# Fitting a nanobody to a strand edge of aminopeptidase N

How does a protein grip a surface where acidic and oily side chains alternate along a strand? The backbone needs hydrogen-bond partners, the aspartates need water or polar company, and the leucines and phenylalanines need cover. That is the problem posed by this site on aminopeptidase N from Gammaproteobacteria.

The target sequence, which may be only part of the protein: MTQQPQAKYRHDYRAPDYQITDIDLTFDLDAQKTVVTAVSQAVRHGASDVPLRLNGEDLKLVSVYINDEPWTAWKEEEGALVISNLPERFTLKIVNEISPAANTALEGLYQSGDALCTQCEAEGFRHITYYLDRPDVLARFTTKNYYR

The starting nanobody: EVQLQASGGGLVQAGGSLRLSCAASGRTSGVYQIAWFRQAPGKEREFVTAINFIFSMISYTDSVKGRFTISRDNAKNTVYLEMNSLKPEDTAVYYCATQPKIITLRSDTEGKYNYWGQGTQVTVSS

This is the structural model for those sequences.
């Protein structure tokens, strides 16, 4: 019974249509308006007509760049940014704004008293930037930063 | 302006330990990330470790992992670098650095820090 989960899970595990191989997040911190810049290296493994879907909550999108070019093939949906017409390999730069002072969900980056705090469990990063909320992507991000 | 003061260096035999301090003073509001760099004679300055206080994230260069530990004392605006199992290759001037308001997860890039402390000498003898 316990001897088969590895083989079974290979067939239940579906490789993502996109993989984020590297991500750098830069924060210009302010309690009212923090600017978040995410620069990611990405690879598309899926079909060319499958868009990249990034989760995001309570974010104000400022810009989307693909390979250093302003990108227009995107749309915002409830809880997501959907980006189309992507090449097989690309650098993705997303700039968005958040308000730690206005964050009552206490997920992502929020203000508590005179301090800035974070709560970034598996889905917490969607309150900071448009992000691919898969466990394998999050684990890679955590590993690059060591010990959290 | 924020001011950083690195201290705690000294002479120690290989295998020994030292604890460095980076104390922040002046305009300390907005200091959310501290990095340590080191420079051996005749070599370029290199990244050692960094800590950010917002995400509680710590990074180390590979050669110090498991031997060095970075930590923060919130009450004293001070970051510590505990160095254990020291090797002669660790001999260098150690600097701490920051960039107010800014946190970046790729914390090892020297050019992202514009506020640097005076260095403290660490000498590890064989």
């Amino acid at each position: 019974m316990t001897q088969q989960p590895q083989a079974k899970y290979r067939h239940d595990y579906r490789a993502p249509d996109y993989q984020i191989t590297d991500i750098d997040l830069t924060f210009d911190l302010d309690a009212q308006k923090t600017v978040v810049t995410a620069v990611s290296q990405a690879v598309r493994h899926g079909a060319s007509d499958v868009p990249l879907r990034l989760n995001g909550e309570d974010l104000k999108l400022v810009s989307v760049y693909i390979n250093d070019e302003p990108w227009t093939a995107w749309k915002e949906e409830e809880g997501a940014l959907v980006i189309s017409n992507l090449p097989e390999r690309f650098t993705l730069k997303i700039v968005n704004e958040i308000s730690p002072a206005a964050n009552t969900a206490l997920e992502g980056l929020y203000q508590s008293g005179d301090a800035l705090c974070t709560q970034c469990e598996a889905e917490g990063f969607r309150h900071i930037t448009y992000y691919l909320d898969r466990p394998d992507v999050l684990a890679r991000f955590t590993t690059k930063n060591y010990y959290r | 302006e924020v001011q950083l003061q690195a201290s705690g260096g000294g002479l120690v035999q290989a295998g020994g330990s030292l604890r460095l301090s980076c104390a922040a003073s002046g305009r300390t509001s907005g200091v959310y990330q501290i990095a340590w760099f080191r420079q051996a004679p005749g070599k370029e300055r290199e990244f050692v470790t960094a800590i950010n206080f917002i995400f509680s994230m710590i990074s180390y260069t590979d050669s110090v992992k498991g031997r060095f530990t970075i930590s923060r004392d919130n009450a004293k605006n001070t970051v510590y670098l505990e160095m254990n199992s020291l090797k002669p290759e660790d001999t260098a001037v150690y600097y701490c650095a920051t960039q107010p308001k800014i946190i970046t997860l790729r914390s090892d890039t020297e050019g992202k820090y514009n506020y640097w402390g005076q260095g403290t000498q660490v000498t590890v003898s064989s």

Residues are numbered sequentially along each chain. All structures and binding effects here are computed, not measured, and may be mistaken.

At the start, the binder's CDR3 loop runs along target residues Asp24 to Leu29, pairing backbone with backbone. Its CDR2 brings Ile54 and Phe55 against the target near Thr118, while Tyr32 of CDR1 rests on target Leu29.

## Lysine 101 to arginine and serine 107 to leucine

We begin with lysine 101 to arginine and serine 107 to leucine, both in CDR3. The pair scores above the start and becomes the running best.

Arg101 keeps the lysine's salt bridge to target Asp28 and backbone hydrogen bond to Leu29, and now lies against both. Position 107 has no lasting contact before or after. Elsewhere, binder Met57 and Leu105 gain packing, while some hydrogen bonds to target Asp24 and Thr26 disappear. Arginine's broad end may help, but this step cannot separate the substitutions.

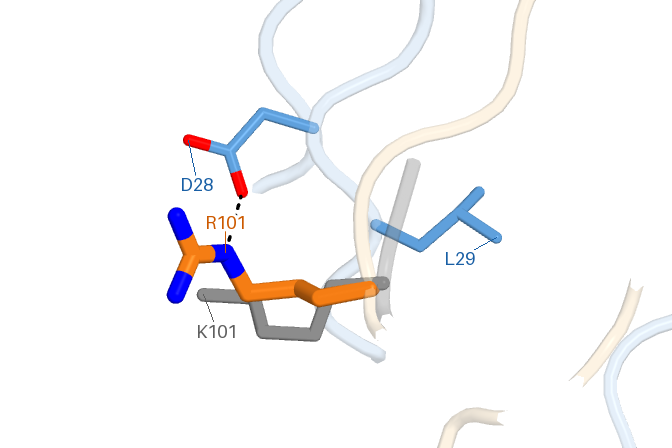
Lysine 101 to arginine, with the old side chain gray, the new one orange, and target Asp28 and Leu29 blue. Only one of the repeated predictions is pictured each time, with dashes for its possible hydrogen bonds; only those that persist from model to model count as bonds in the text.

## Isoleucine 34 to valine

In CDR1, isoleucine 34 to valine scores level with the running best, so we leave it behind. Neither side chain holds a contact with the target. Small gains elsewhere, including binder Leu105 reaching target Phe125, bring no evident benefit.

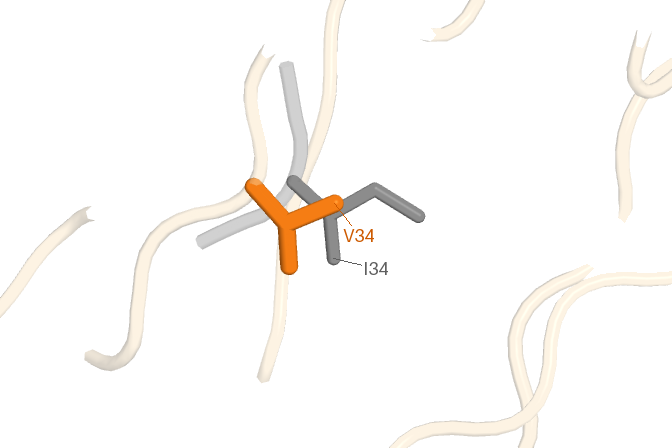
Isoleucine 34 to valine, with no target residue near enough to draw.

## Isoleucine 58 to valine

Moving to CDR2, isoleucine 58 to valine scores about the same, and the running best stands. A backbone hydrogen bond with target Tyr147 gives way to packing against Arg148, perhaps an even trade.

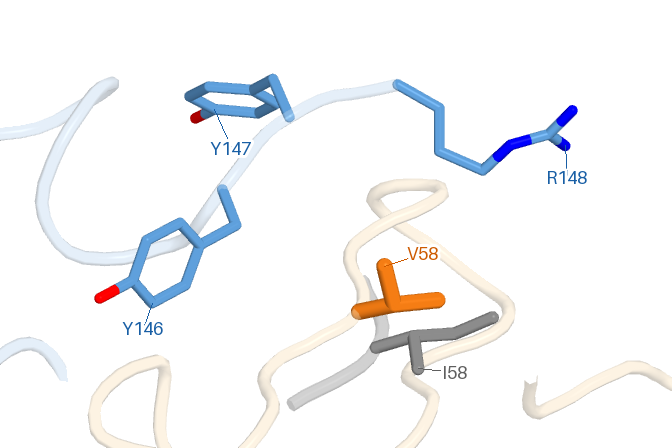
Isoleucine 58 to valine beside target Tyr146, Tyr147 and Arg148.

## Arginine 101 to tyrosine

Back in CDR3, arginine 101 to tyrosine ties with the running best and is not kept. Tyrosine loses the salt bridge to target Asp28 and the packing on Asp28 and Leu29, but preserves the backbone bond to Leu29. Binder Tyr32 gains a hydrogen bond to the backbone of target Leu116. Either that compensates, or the salt bridge is worth little, as is common for charges exposed to water.

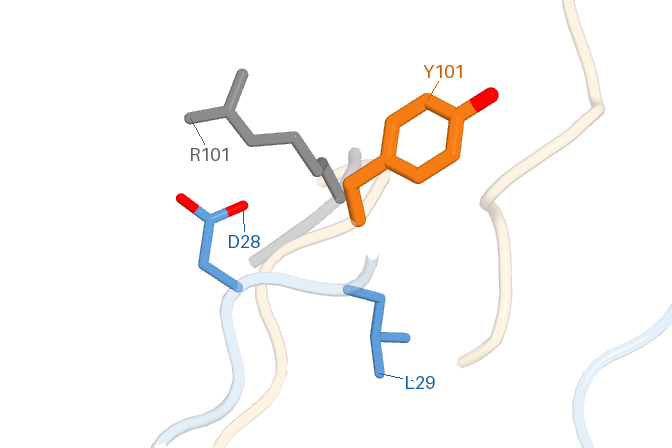
Arginine 101 to tyrosine beside target Asp28 and Leu29.

## Isoleucine 103 to valine

With isoleucine 103 to valine, the design scores much as before, and isoleucine stays. Both residues bond to the backbone of target Phe27 and lie against Phe27 and Leu29. The smaller branched side chain seems sufficient at this CDR3 position, although binder Met57 and Arg101 lose packing.

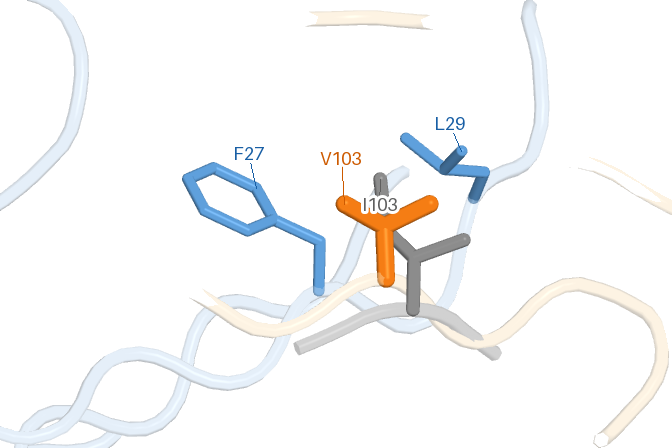
Isoleucine 103 to valine with target Phe27 and Leu29.

## Arginine 106 to lysine

Farther along CDR3, arginine 106 to lysine scores on a par with the running best and is set aside. Arginine forms salt bridges to target Asp22 and Asp24, but sits near the positive Lys144. Lysine keeps the Asp22 bridge and meets Asp24 through packing and a backbone hydrogen bond. Less repulsion may offset the lost attraction.

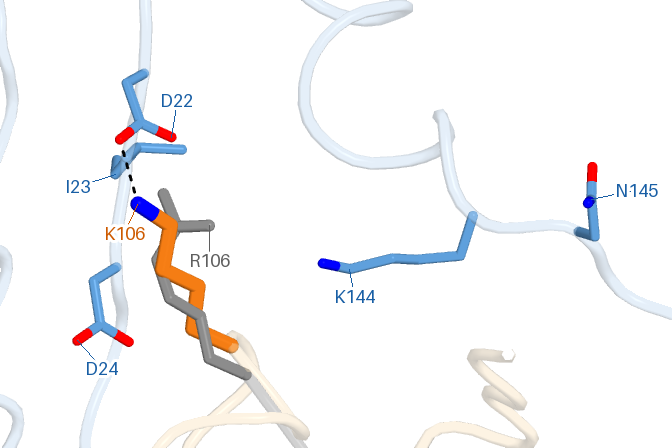
Arginine 106 to lysine near target Asp22, Asp24 and Lys144.

## Arginine 101 to valine and leucine 105 to tyrosine

This step combines arginine 101 to valine with leucine 105 to tyrosine. It scores far below the running best and is dropped.

Val101 loses the salt bridge to target Asp28 but keeps its other contacts. Tyr105 retains the backbone bond and packing with target Leu25, yet loses Phe27. Binder Arg106 also gives up its bridge to target Asp22. Since position 101 has already shed its charge without harm, we might suspect that a bulky, polar-tipped ring fits poorly at 105. Neither substitution is tested alone, however.

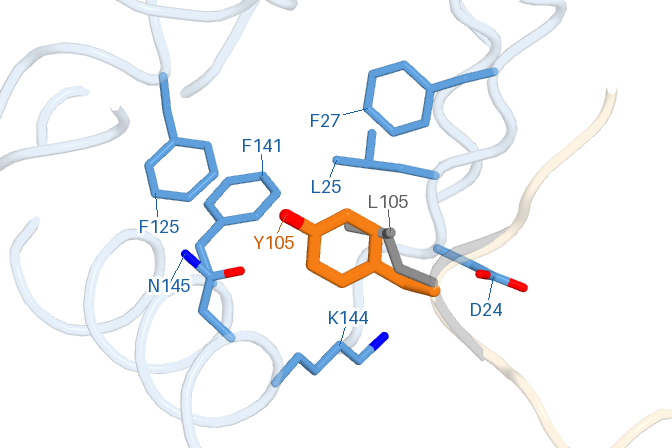
Leucine 105 to tyrosine among target residues including Leu25, Phe27, Phe125 and Phe141.

## Tyrosine 32 to isoleucine

Changing tyrosine 32 to isoleucine in CDR1 scores below the running best, so tyrosine remains. Isoleucine still touches target Leu29, but the binder shifts on the target, and its Met57 and Arg101 lose packing. The aromatic ring may help seat the binder in a way that a shorter, branched side chain cannot.

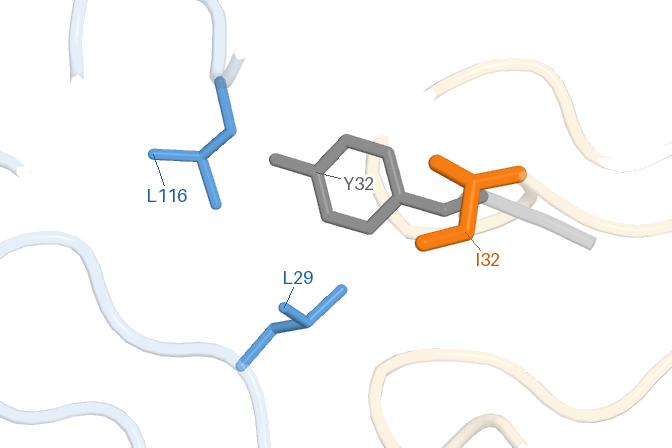
Tyrosine 32 to isoleucine beside target Leu29 and Leu116.

## Isoleucine 58 to threonine

Isoleucine 58 to threonine scores level with the running best and is not carried forward. The backbone bond to target Tyr147 goes, and threonine only grazes Tyr146. Together with the valine result, this suggests that little depends on that bond.

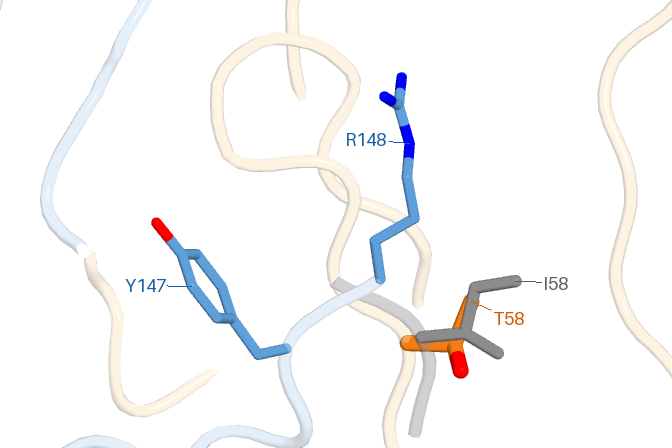
Isoleucine 58 to threonine near target Tyr147 and Arg148.

## Serine 56 to glycine and arginine 101 to lysine

Next come serine 56 to glycine and arginine 101 to lysine, which together score about even with the running best; neither is kept. In CDR2, position 56 only brushes the target around Tyr146 and Arg148, with or without a side chain. Lys101 holds the salt bridge to target Asp28 and the backbone bond to Leu29, and arginine's extra packing is not obviously missed.

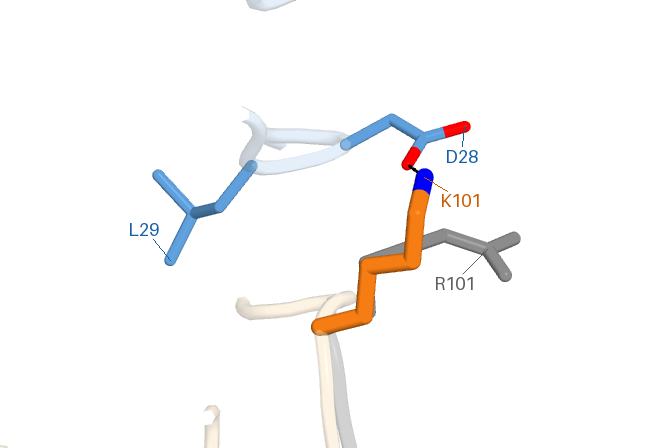
Arginine 101 to lysine beside target Asp28 and Leu29.

## Methionine 57 to arginine and glutamine 99 to proline

Pair methionine 57 to arginine in CDR2 with glutamine 99 to proline in CDR3, and the design scores far below the running best. We discard both.

Methionine lies against target Asn145 and Tyr146, whereas arginine finds no stable partner. Position 99 has no lasting contact either way, but proline restricts the backbone and could distort CDR3, where Arg101 loses its packing. Either substitution, or both, could be responsible.

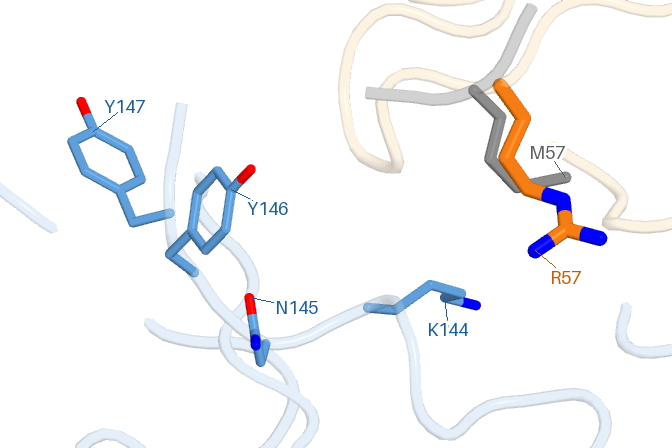
Methionine 57 to arginine near target Lys144, Asn145, Tyr146 and Tyr147.

## Tyrosine 32 to arginine and isoleucine 102 to valine

Tyrosine 32 to arginine, made with isoleucine 102 to valine, scores far below the running best and is dropped. Arg32 still touches target Leu29, and Val102 still touches Asp28. The visible loss falls on binder Arg101, which no longer bonds to or lies against target Leu29. The earlier result at position 32 points toward the missing tyrosine, though valine may contribute.

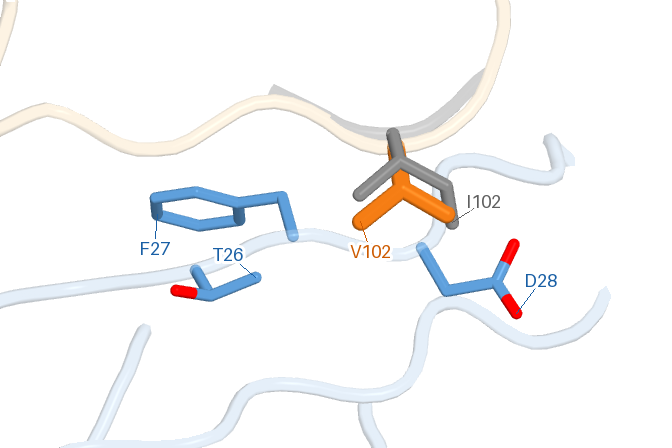
Isoleucine 102 to valine beside target Thr26, Phe27 and Asp28.

## Arginine 101 to lysine

On its own, arginine 101 to lysine scores about the same as the running best, which keeps arginine. The salt bridge to target Asp28 and backbone bond to Leu29 survive, while the packing goes. So arginine's packing is unlikely to explain our opening step by itself. Binder Leu107 may matter, although its contacts do not tell us why.

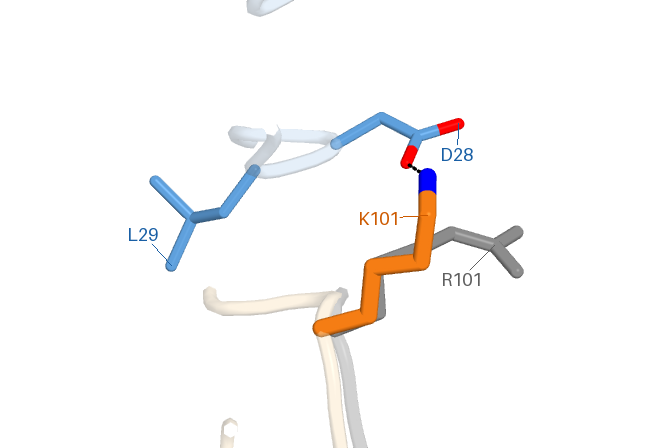
Arginine 101 to lysine with target Asp28 and Leu29.

## Isoleucine 58 to valine and isoleucine 102 to asparagine

Together, isoleucine 58 to valine and isoleucine 102 to asparagine tie with the running best and are left behind. Val58 touches target Tyr147 in place of the backbone bond. Asn102 only skims target Phe27 and Asp28, where isoleucine rested against Asp28, and binder Tyr32 gains a bond to the backbone of target Leu116. A hydrophobic side chain at 102 appears dispensable here.

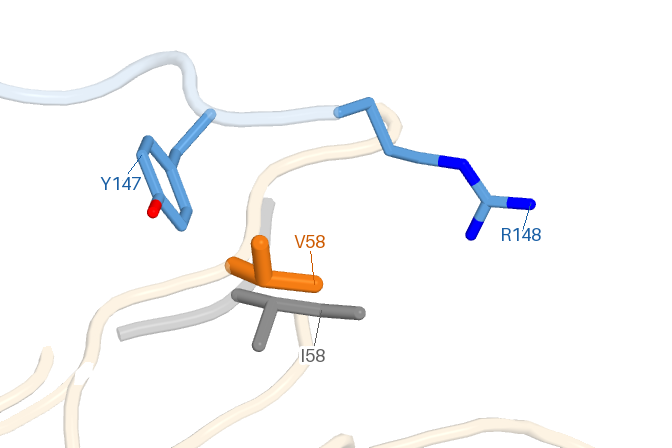
Isoleucine 58 to valine beside target Tyr147 and Arg148.

## Isoleucine 54 to leucine

In CDR2, isoleucine 54 to leucine scores above the running best and takes its place.

Isoleucine lies against target Leu116 and makes a backbone hydrogen bond to Thr118. Leucine keeps both and extends its packing to target Leu29, Leu109, Cys117 and Thr118. Binder Tyr32 also bonds to the backbone of target Leu116, but we have seen that bond appear without benefit. The likelier explanation is shape: moving the branch one carbon outward lets the same atoms fill this largely hydrophobic patch more fully.

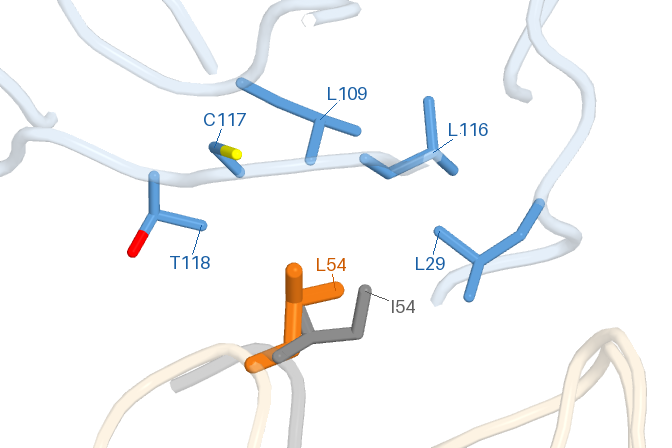
Isoleucine 54 to leucine among target Leu29, Leu109, Leu116, Cys117 and Thr118.

## Phenylalanine 55 to valine

Next door, phenylalanine 55 to valine scores below the new running best, and phenylalanine stays. The ring contacts target Phe27, Thr118, Cys120, Phe125 and Ile128. Valine loses all of these and touches only Phe141, while binder Ile58 comes away from target Arg148. Valine is probably too small for this nonpolar hollow.

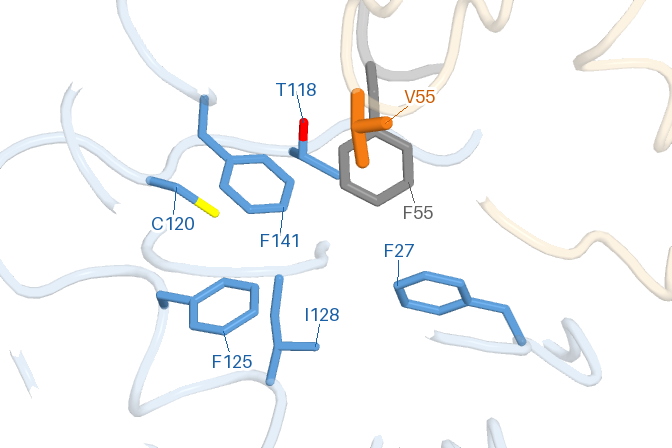
Phenylalanine 55 to valine among target Phe27, Thr118, Cys120, Phe125, Ile128 and Phe141.

## What this target asks of a binder

The best design overall carries isoleucine 54 to leucine, lysine 101 to arginine and serine 107 to leucine. It scores far above the start, and its interface is predicted with confidence.

Its sequence: EVQLQASGGGLVQAGGSLRLSCAASGRTSGVYQIAWFRQAPGKEREFVTAINFLFSMISYTDSVKGRFTISRDNAKNTVYLEMNSLKPEDTAVYYCATQPRIITLRLDTEGKYNYWGQGTQVTVSS

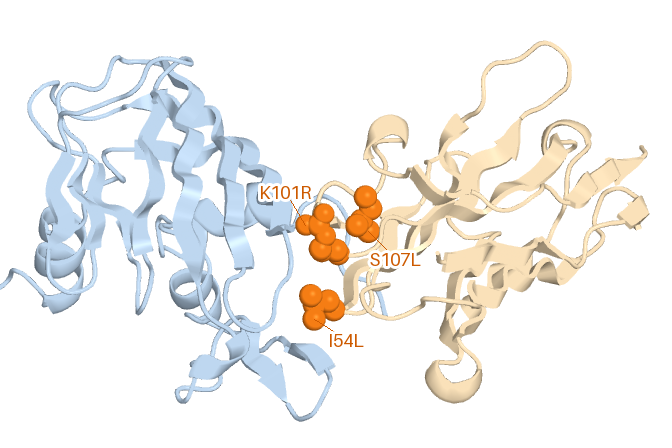
The final complex, with the target pale blue, the binder pale orange, and side chains that differ from the start as orange spheres.

The predictions favor a CDR3 whose backbone, at positions 101, 103 and 105, pairs with target Leu29, Phe27 and Leu25. Position 101 accepts arginine, lysine or tyrosine, and 103 takes isoleucine or valine. At the acidic end of the strand, binder Thr104 bonds to target Asp24, and either arginine or lysine at 106 meets Asp22.

They also favor well-fitted cover for the nonpolar surface: leucine at binder position 54, phenylalanine at 55, tyrosine at 32 and probably leucine at 105. Positions 34 and 58 tolerate the modest changes tried.

The predictions argue against replacing the rings at 32 and 55 with smaller branched side chains. More tentatively, because each came with a second substitution, they argue against arginine at 32 or 57, proline at 99 and tyrosine at 105.